A lone tryptophan stands out among the strands and loops of this binding site, in a bacterial DUF3794 domain-containing protein. The binder is a 65-residue miniprotein with three helices.

Target sequence: MKCEPKTPKEILGAEKVIFAFGSWPCFHDAEVISFSAERELPVRKGATTARLAVHVREYETVGEGTVDYDIKETKSVLIRFLFTGACDFEISDFNLQNVIDSIEISQVDADEPANLKVDIEPIWGFGGSLRCEVIEIESVEVLPIECV

Starting binder sequence: SPNMEKMTSGQLQVEIMDLYKNGKLKDPKIKQLALDAVDIVKERYKKKPEDQEDLDFIKQIVKNA

Here is the predicted structure of the unmutated complex.
């Protein structure tokens, strides 16, 4: 099944990702590299931030269904998300390897300031959800293509 | 290679096609490692039919090498 995602309206700085890929990427088969959450001091004024680093690869196939079939990696990109005003974490299974099926962002119809919901559906390893006030692309880093 | 079983579906397909093109899958030890890795990775993608189809194709390449 081909994945043709639309750029989420909710993400500030999404153009940085689009610049690297030409369009908003499919996160299927992406890997979680890191996840963190921090509460600022002093506690009375502190907000919670969370960060997610995701390694996204793209591939090209040639000769499908023929003796000349081949597949090669064409892009390798590290995307860092910043979540501000984060709460209601339901996060589990950070492991030796963490592979994403999808990242879904939706708006929660609630009376609370953190009205964005981030759902990370795993294939295996790290997954779960959080809510936040702001979602932002903190950085995008194009990486060399590695020989496996 | 000892890392094949820790690969994602796309990474494994790339690795196996490289082994195939370099004639390495004719070595029975490498062939068996590749077959085992495909089975391990397929189990992780058990709910993903497109990946199952891709990995089944790759497994046939290994078997017929």

The structures and binding effects described here are computed, not measured, and may be mistaken. Every substitution is in the binder, and each design is compared with the parent sequence, the best one so far.

## Q11D/I58T

What does Q11D/I58T do? In helix 1, Q11 rests against target R57 and makes a backbone hydrogen bond to target Y59, while I58 in helix 3 grazes target Y69.

The pair is predicted to be deleterious and is dropped. D11 gains a salt bridge to R57 but lies near the target's E31 and E73, where repulsion may outweigh the gain. T58 loses touch with the target, and binder T8 loses its hydrogen bond to target D29. Either substitution could be responsible.

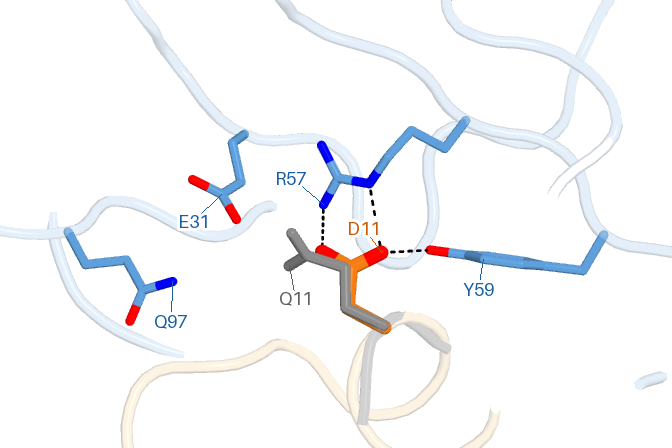
Q11D near target E31, R57 and Y59, with the old side chain gray, the new one orange and target residues blue. In every panel, a dashed line is a polar contact in that particular model; the description keeps to bonds found in a majority of the models.

## K21R/E50R

How does K21R/E50R fare? K21 in helix 1 forms a salt bridge with target D70, and E50 in helix 3 lies against target M1, hydrogen bonding to its backbone.

The predicted effect is neutral, so the parent sequence stays. R21 only brushes D70, and R50 only brushes target M1 and E64. Neither original interaction seems essential.

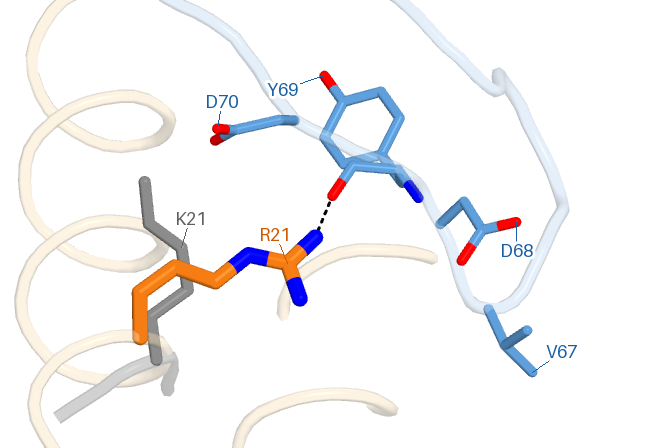
K21R beside target Y69 and D70.

## Y45G

What follows from Y45G? This helix 2 tyrosine hydrogen bonds to target D29 and sits against D29, I123 and W124, the site's tryptophan.

The substitution is predicted to be strongly deleterious and is discarded. The binder can no longer be placed reliably on the target. Glycine removes the whole side chain and favors helices poorly, so both the interface and the fold may suffer.

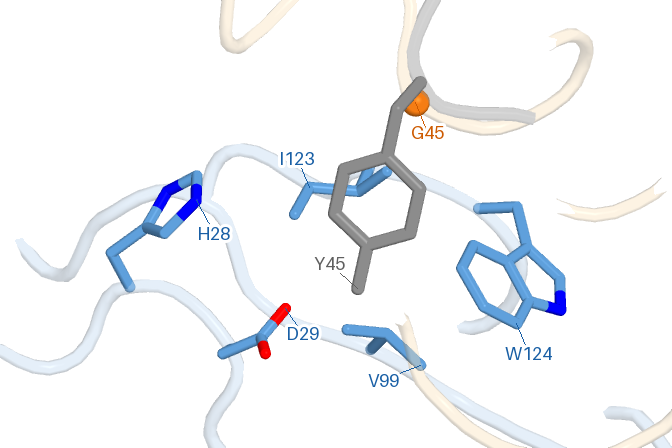
Y45G, overlaid on the parent's pose, with target D29, I123 and W124.

## S9N/Q13R

What about S9N/Q13R, both in helix 1? S9 makes faint contact with target D29, and Q13 leans on target I71.

A strongly deleterious effect is predicted, and the pair is rejected. With the binding arrangement now uncertain, no contacts can explain the result. A long, charged arginine may suit I71 poorly, or asparagine may disturb the start of the helix.

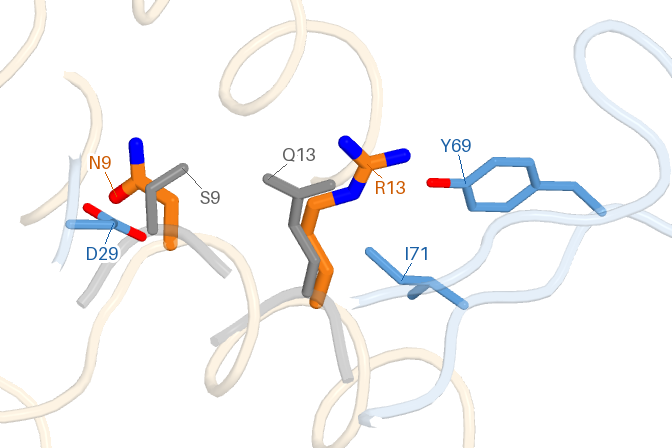
S9N/Q13R, overlaid on the parent's pose, with target D29, Y69 and I71.

## E50D

What does E50D change? It shortens the acidic side chain of the residue that meets target M1 and bonds to its backbone.

This design is predicted to be neutral and is not kept. D50 just reaches target K2, and binder T8 loses its hydrogen bond to target D29. The target's N-terminus may be too flexible to offer much grip.

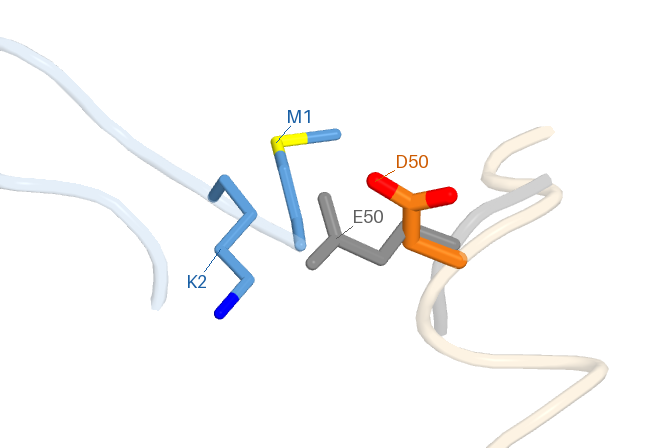
E50D beside target M1 and K2.

## E15L

How does E15L compare? In helix 1, E15 has only glancing contact with V148, the target's last residue.

The prediction is neutral, leaving the parent sequence in place. Leucine does settle against V148, but a hydrophobic contact at the end of a chain probably adds little.

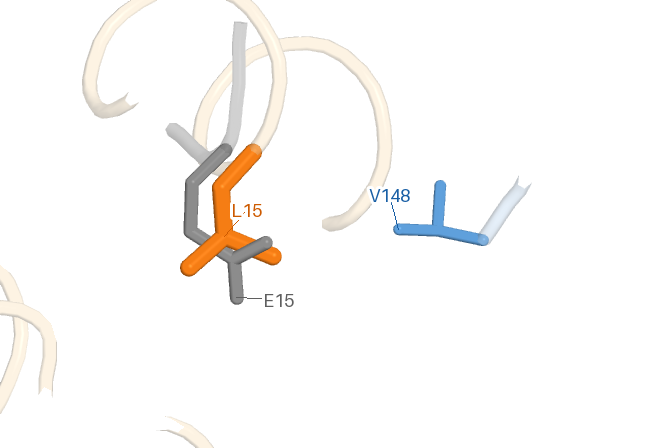
E15L next to target V148.

## Y45H/E50K

What comes of Y45H/E50K? It replaces the tyrosine that meets target D29, I123 and W124, and reverses the charge beside target M1.

Together they are predicted to be neutral and are not adopted. H45 keeps only the I123 contact, and K50 lies against M1. Binder R44 gains a hydrogen bond to target Q97, and binder D51 no longer sits near the like charge of target D29. These shifts may offset the losses, and histidine, unlike glycine, still supplies a ring.

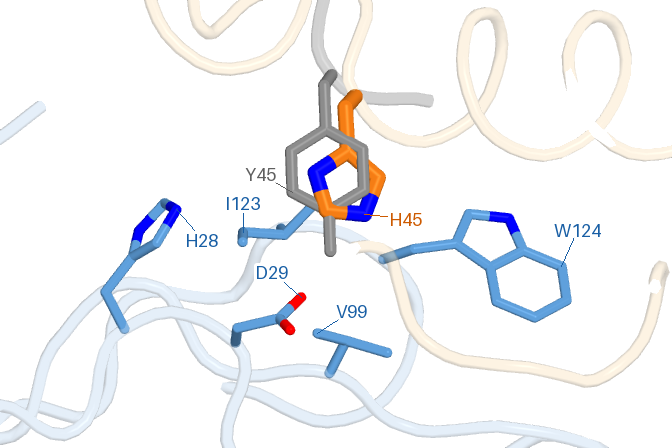
Y45H among target D29, I123 and W124.

## V14M/F57L

What is the effect of V14M/F57L? V14 in helix 1 nestles among target Y59, I71 and K72, while F57 in helix 3 rests on target Y69.

The combination is predicted to be deleterious and is set aside. M14 keeps Y59 and K72 but trades I71 for target E73, suggesting that it is too long for valine's niche. L57 meets target G65 and Y69, and binder T8 loses its bond to target D29. This design alone cannot separate the two substitutions.

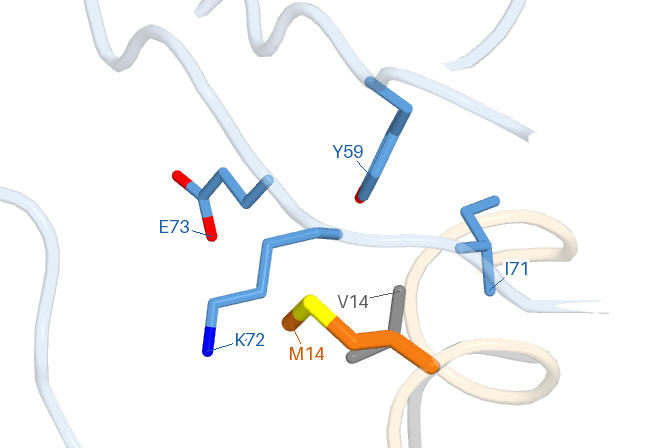
V14M among target Y59, I71, K72 and E73.

## F57L

And F57L by itself? It removes the aromatic ring that lies against target Y69.

Alone, it is predicted to be neutral, and the parent sequence stands. Leucine still contacts Y69, so the ring appears dispensable. This points to V14M as the likely liability in the previous design.

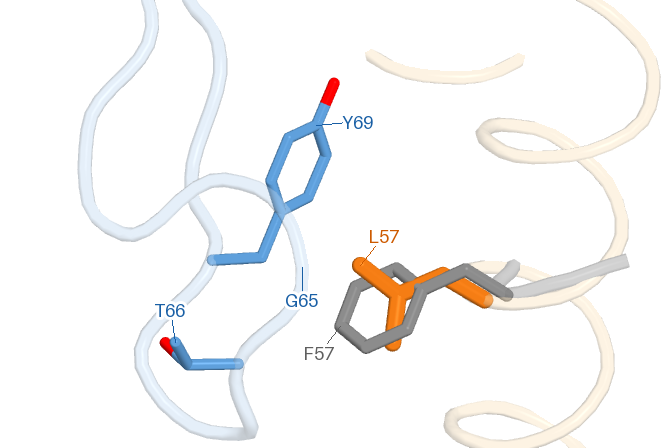
F57L near target G65, T66 and Y69.

## F57Q

What does F57Q do at the same spot? A polar amide replaces the phenyl ring on target Y69.

Again the predicted effect is neutral, and nothing is carried forward. Q57 hardly reaches Y69, while binder E50 picks up contact with target K2. Close packing at position 57 seems to contribute little here.

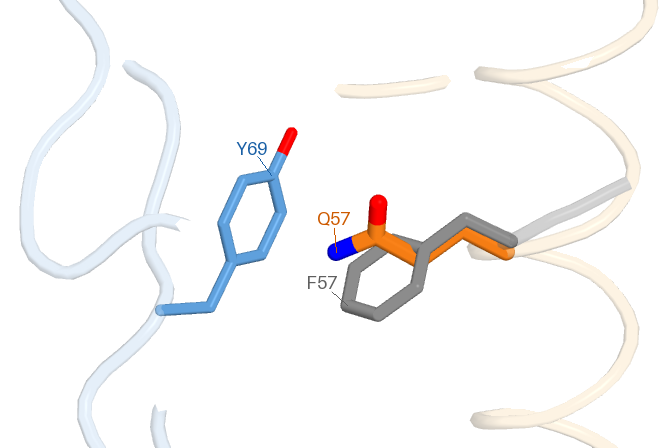
F57Q beside target Y69.

## K48Y

How does K48Y fare? K48, in the loop between helices 2 and 3, lies against target H28 and D101 and forms a salt bridge with D101.

K48Y is predicted to be beneficial and joins the parent sequence. Tyrosine keeps contact with H28 and D101 and extends to target I123, though binder Y45 eases away from target D29. A broad ring covering this partly hydrophobic patch is probably worth more than the salt bridge it replaces.

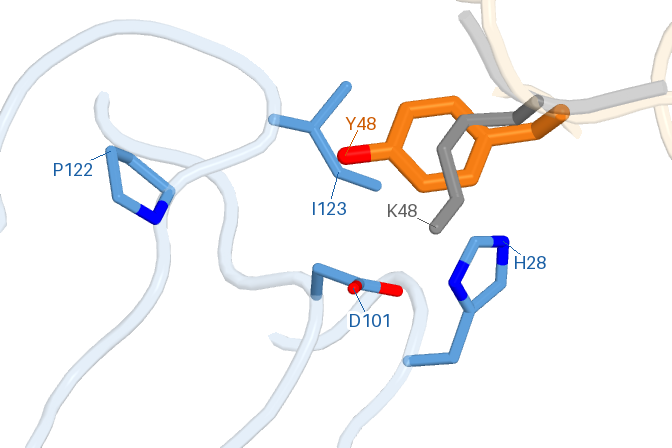
K48Y with target H28, D101, P122 and I123.

## K6L

What happens with K6L? K6, in the loop before helix 1, holds target Q97 through a backbone hydrogen bond.

The prediction is beneficial, so L6 is carried forward alongside Y48. The backbone bond remains, and binder Y45 loses contact with target W124. The contacts do not explain the gain.

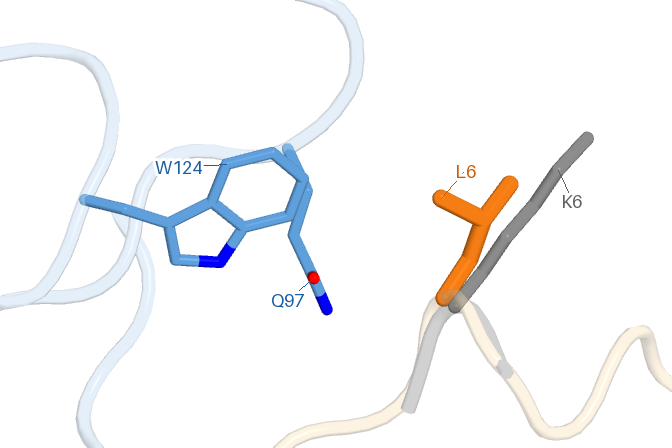
K6L near target Q97 and W124.

## G10A

What does one methyl group do in G10A? Near the start of helix 1, G10 makes a backbone hydrogen bond to target D29.

It is predicted to be deleterious, and glycine stays. A10 keeps that bond and touches target Y59, but binder T8 and S9 lose their hydrogen bonds to D29, and binder Q11 loses its bond to Y59. The methyl probably pushes the helix off a closely fitting surface.

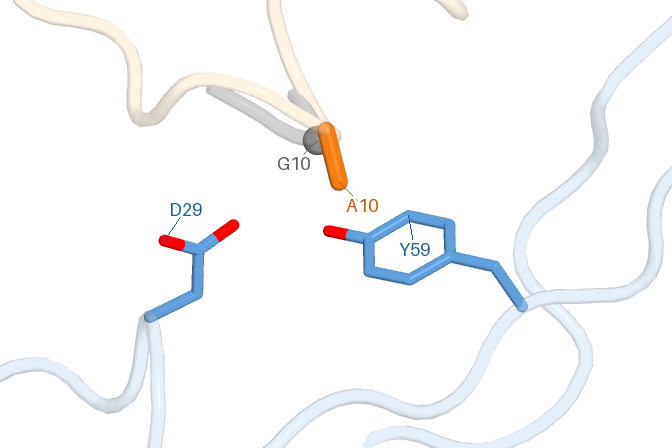
G10A beside target D29 and Y59.

## I58L

How does I58L compare? It swaps one isomer for another at a helix 3 position that only skims target Y69.

The swap is predicted to be strongly deleterious and is rejected. Leucine skims Y69 too, so the contacts offer no explanation. Isoleucine's shape may matter for the binder's own packing, which would also fit the earlier design containing I58T.

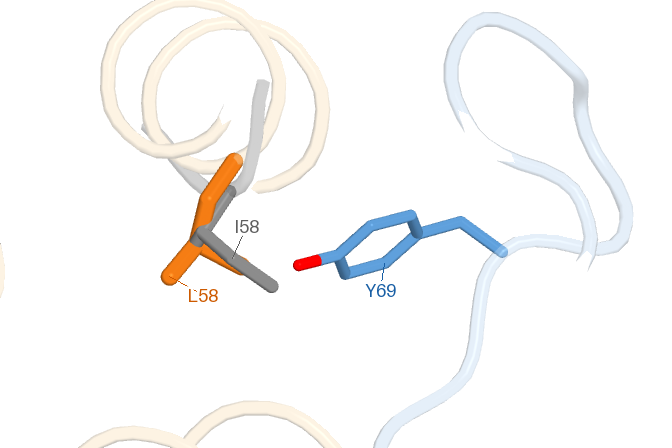
I58L near target Y69, with the parent binder overlaid on the new pose.

## E50D/F57Y

What about E50D/F57Y in helix 3? In the current parent sequence, E50 lightly touches target K2, and F57 lies against target G65 and Y69.

A neutral effect is predicted, and neither is retained. D50 contacts target M1 and hydrogen bonds to the backbone of K2, while Y57 keeps Y69 but not G65. Both positions again look tolerant.

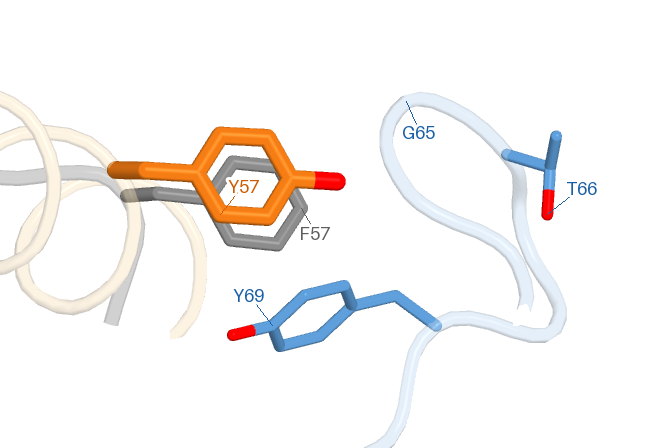
F57Y near target G65, T66 and Y69.

## E15P

What follows from E15P? E15 sits in the middle of helix 1 and now rests against target V148.

Proline here is predicted to be deleterious and is dropped. It makes no lasting target contact, binder V14 loses target K72, and binder T8 loses its bond to target D29. Since leucine was tolerated, the likely cause is proline distorting the helix rather than the loss of glutamate.

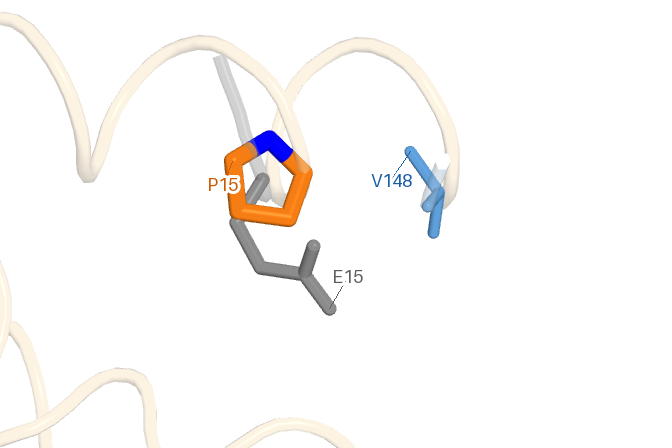
E15P with target V148.

## T8V/Q11H

What does T8V/Q11H change? T8, just before helix 1, hydrogen bonds to target D29 and touches target E31 and V99. Q11 meets target R57 and Y59.

The pair is predicted to be neutral, so the parent sequence is unchanged. V8 fits against D29, E31 and V99 without the hydrogen bond. H11 preserves glutamine's contacts and adds a hydrogen bond to target E73. The threonine hydroxyl seems expendable, unless H11 compensates for it.

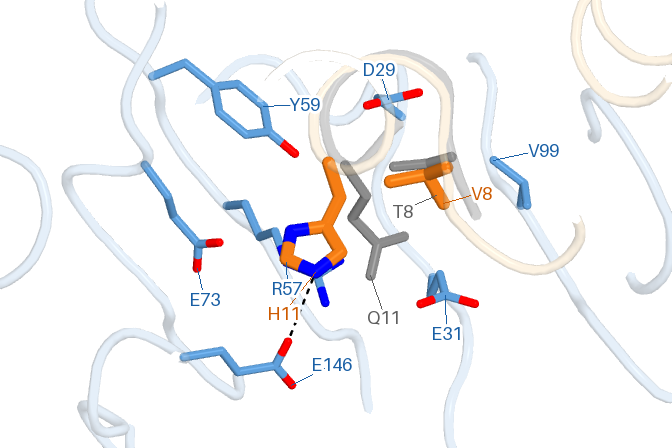
T8V/Q11H with target D29, E31, R57, Y59, E73 and V99.

## T8P/F57I

How does T8P/F57I fare? It replaces the threonine that meets target D29, E31 and V99, and the phenylalanine on target G65 and Y69.

This design is predicted to be strongly beneficial and becomes the parent sequence. P8 lies against D29, E31 and V99, I57 contacts Y69, and binder Y45 regains target W124. Valine made similar contacts at position 8, so proline might help by stiffening the loop leading into helix 1. Neither substitution is tried alone, however, so the credit belongs to the pair.

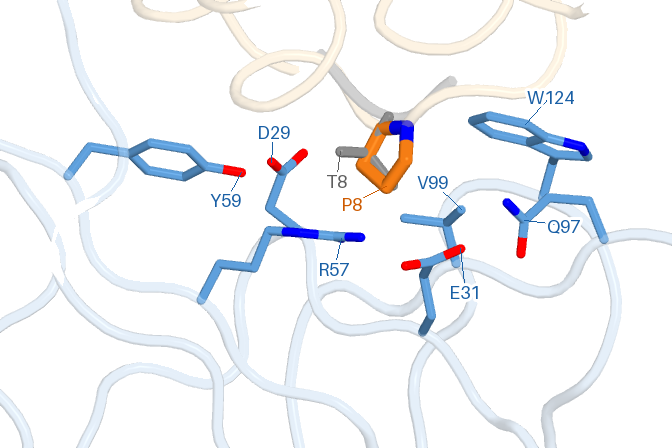
T8P with target D29, E31 and V99.

## Q60E

What does Q60E do? It adds a negative charge in helix 3, where Q60 has no consistent contact with the target.

The predicted effect is neutral, and Q60 stays. Glutamate also stays clear of the target, which probably explains the indifference.

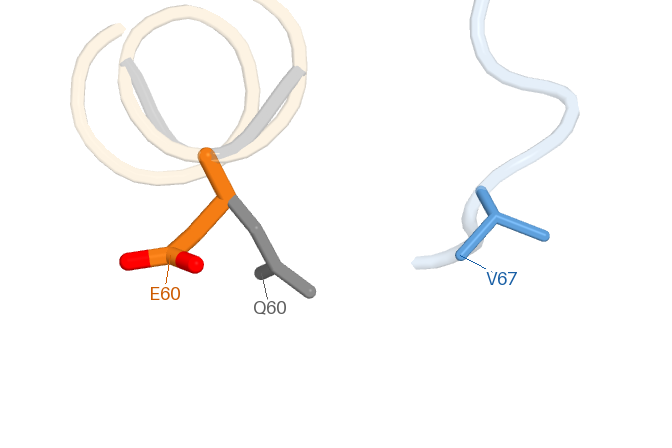
Q60E with target V67.

## What this target favors

The best design overall carries K6L/T8P/K48Y/F57I. It is predicted to bind much better than the starting sequence, with a confidently modelled interface.

Final binder sequence: SPNMELMPSGQLQVEIMDLYKNGKLKDPKIKQLALDAVDIVKERYKKYPEDQEDLDIIKQIVKNA

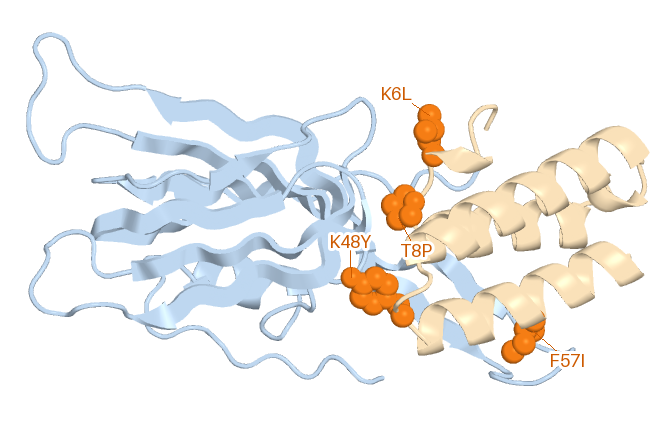
The whole final complex, with the target pale blue, the binder pale orange and the side chains that differ from the start as orange spheres.

The predictions favor a close approach by the start of helix 1, where the backbone of binder residues 9 to 11 hydrogen bonds to target D29 and Y59. That fit suits glycine at position 10, an uncharged polar residue at 11, and a compact valine at 14 against target Y59, I71 and K72. Binder Q13 and M17 cover target I71, though their separate contributions are unknown. In the preceding loop, leucine is favored at 6, and proline at 8 when paired with isoleucine at 57.

Around target H28, D101, I123 and W124, the predictions favor rings: tyrosine at binder position 48, and tyrosine or perhaps histidine at 45. Binder positions 15, 21, 50, 57 and 60 are more permissive, and adding or removing charged contacts there makes little predicted difference.

The substitutions to avoid, on these predictions, are glycine at 45, even a methyl at 10, proline in the middle of helix 1, leucine at 58 and probably methionine at 14. The pairs S9N/Q13R and Q11D/I58T are also disfavored, the latter placing an acid near the target's E31 and E73.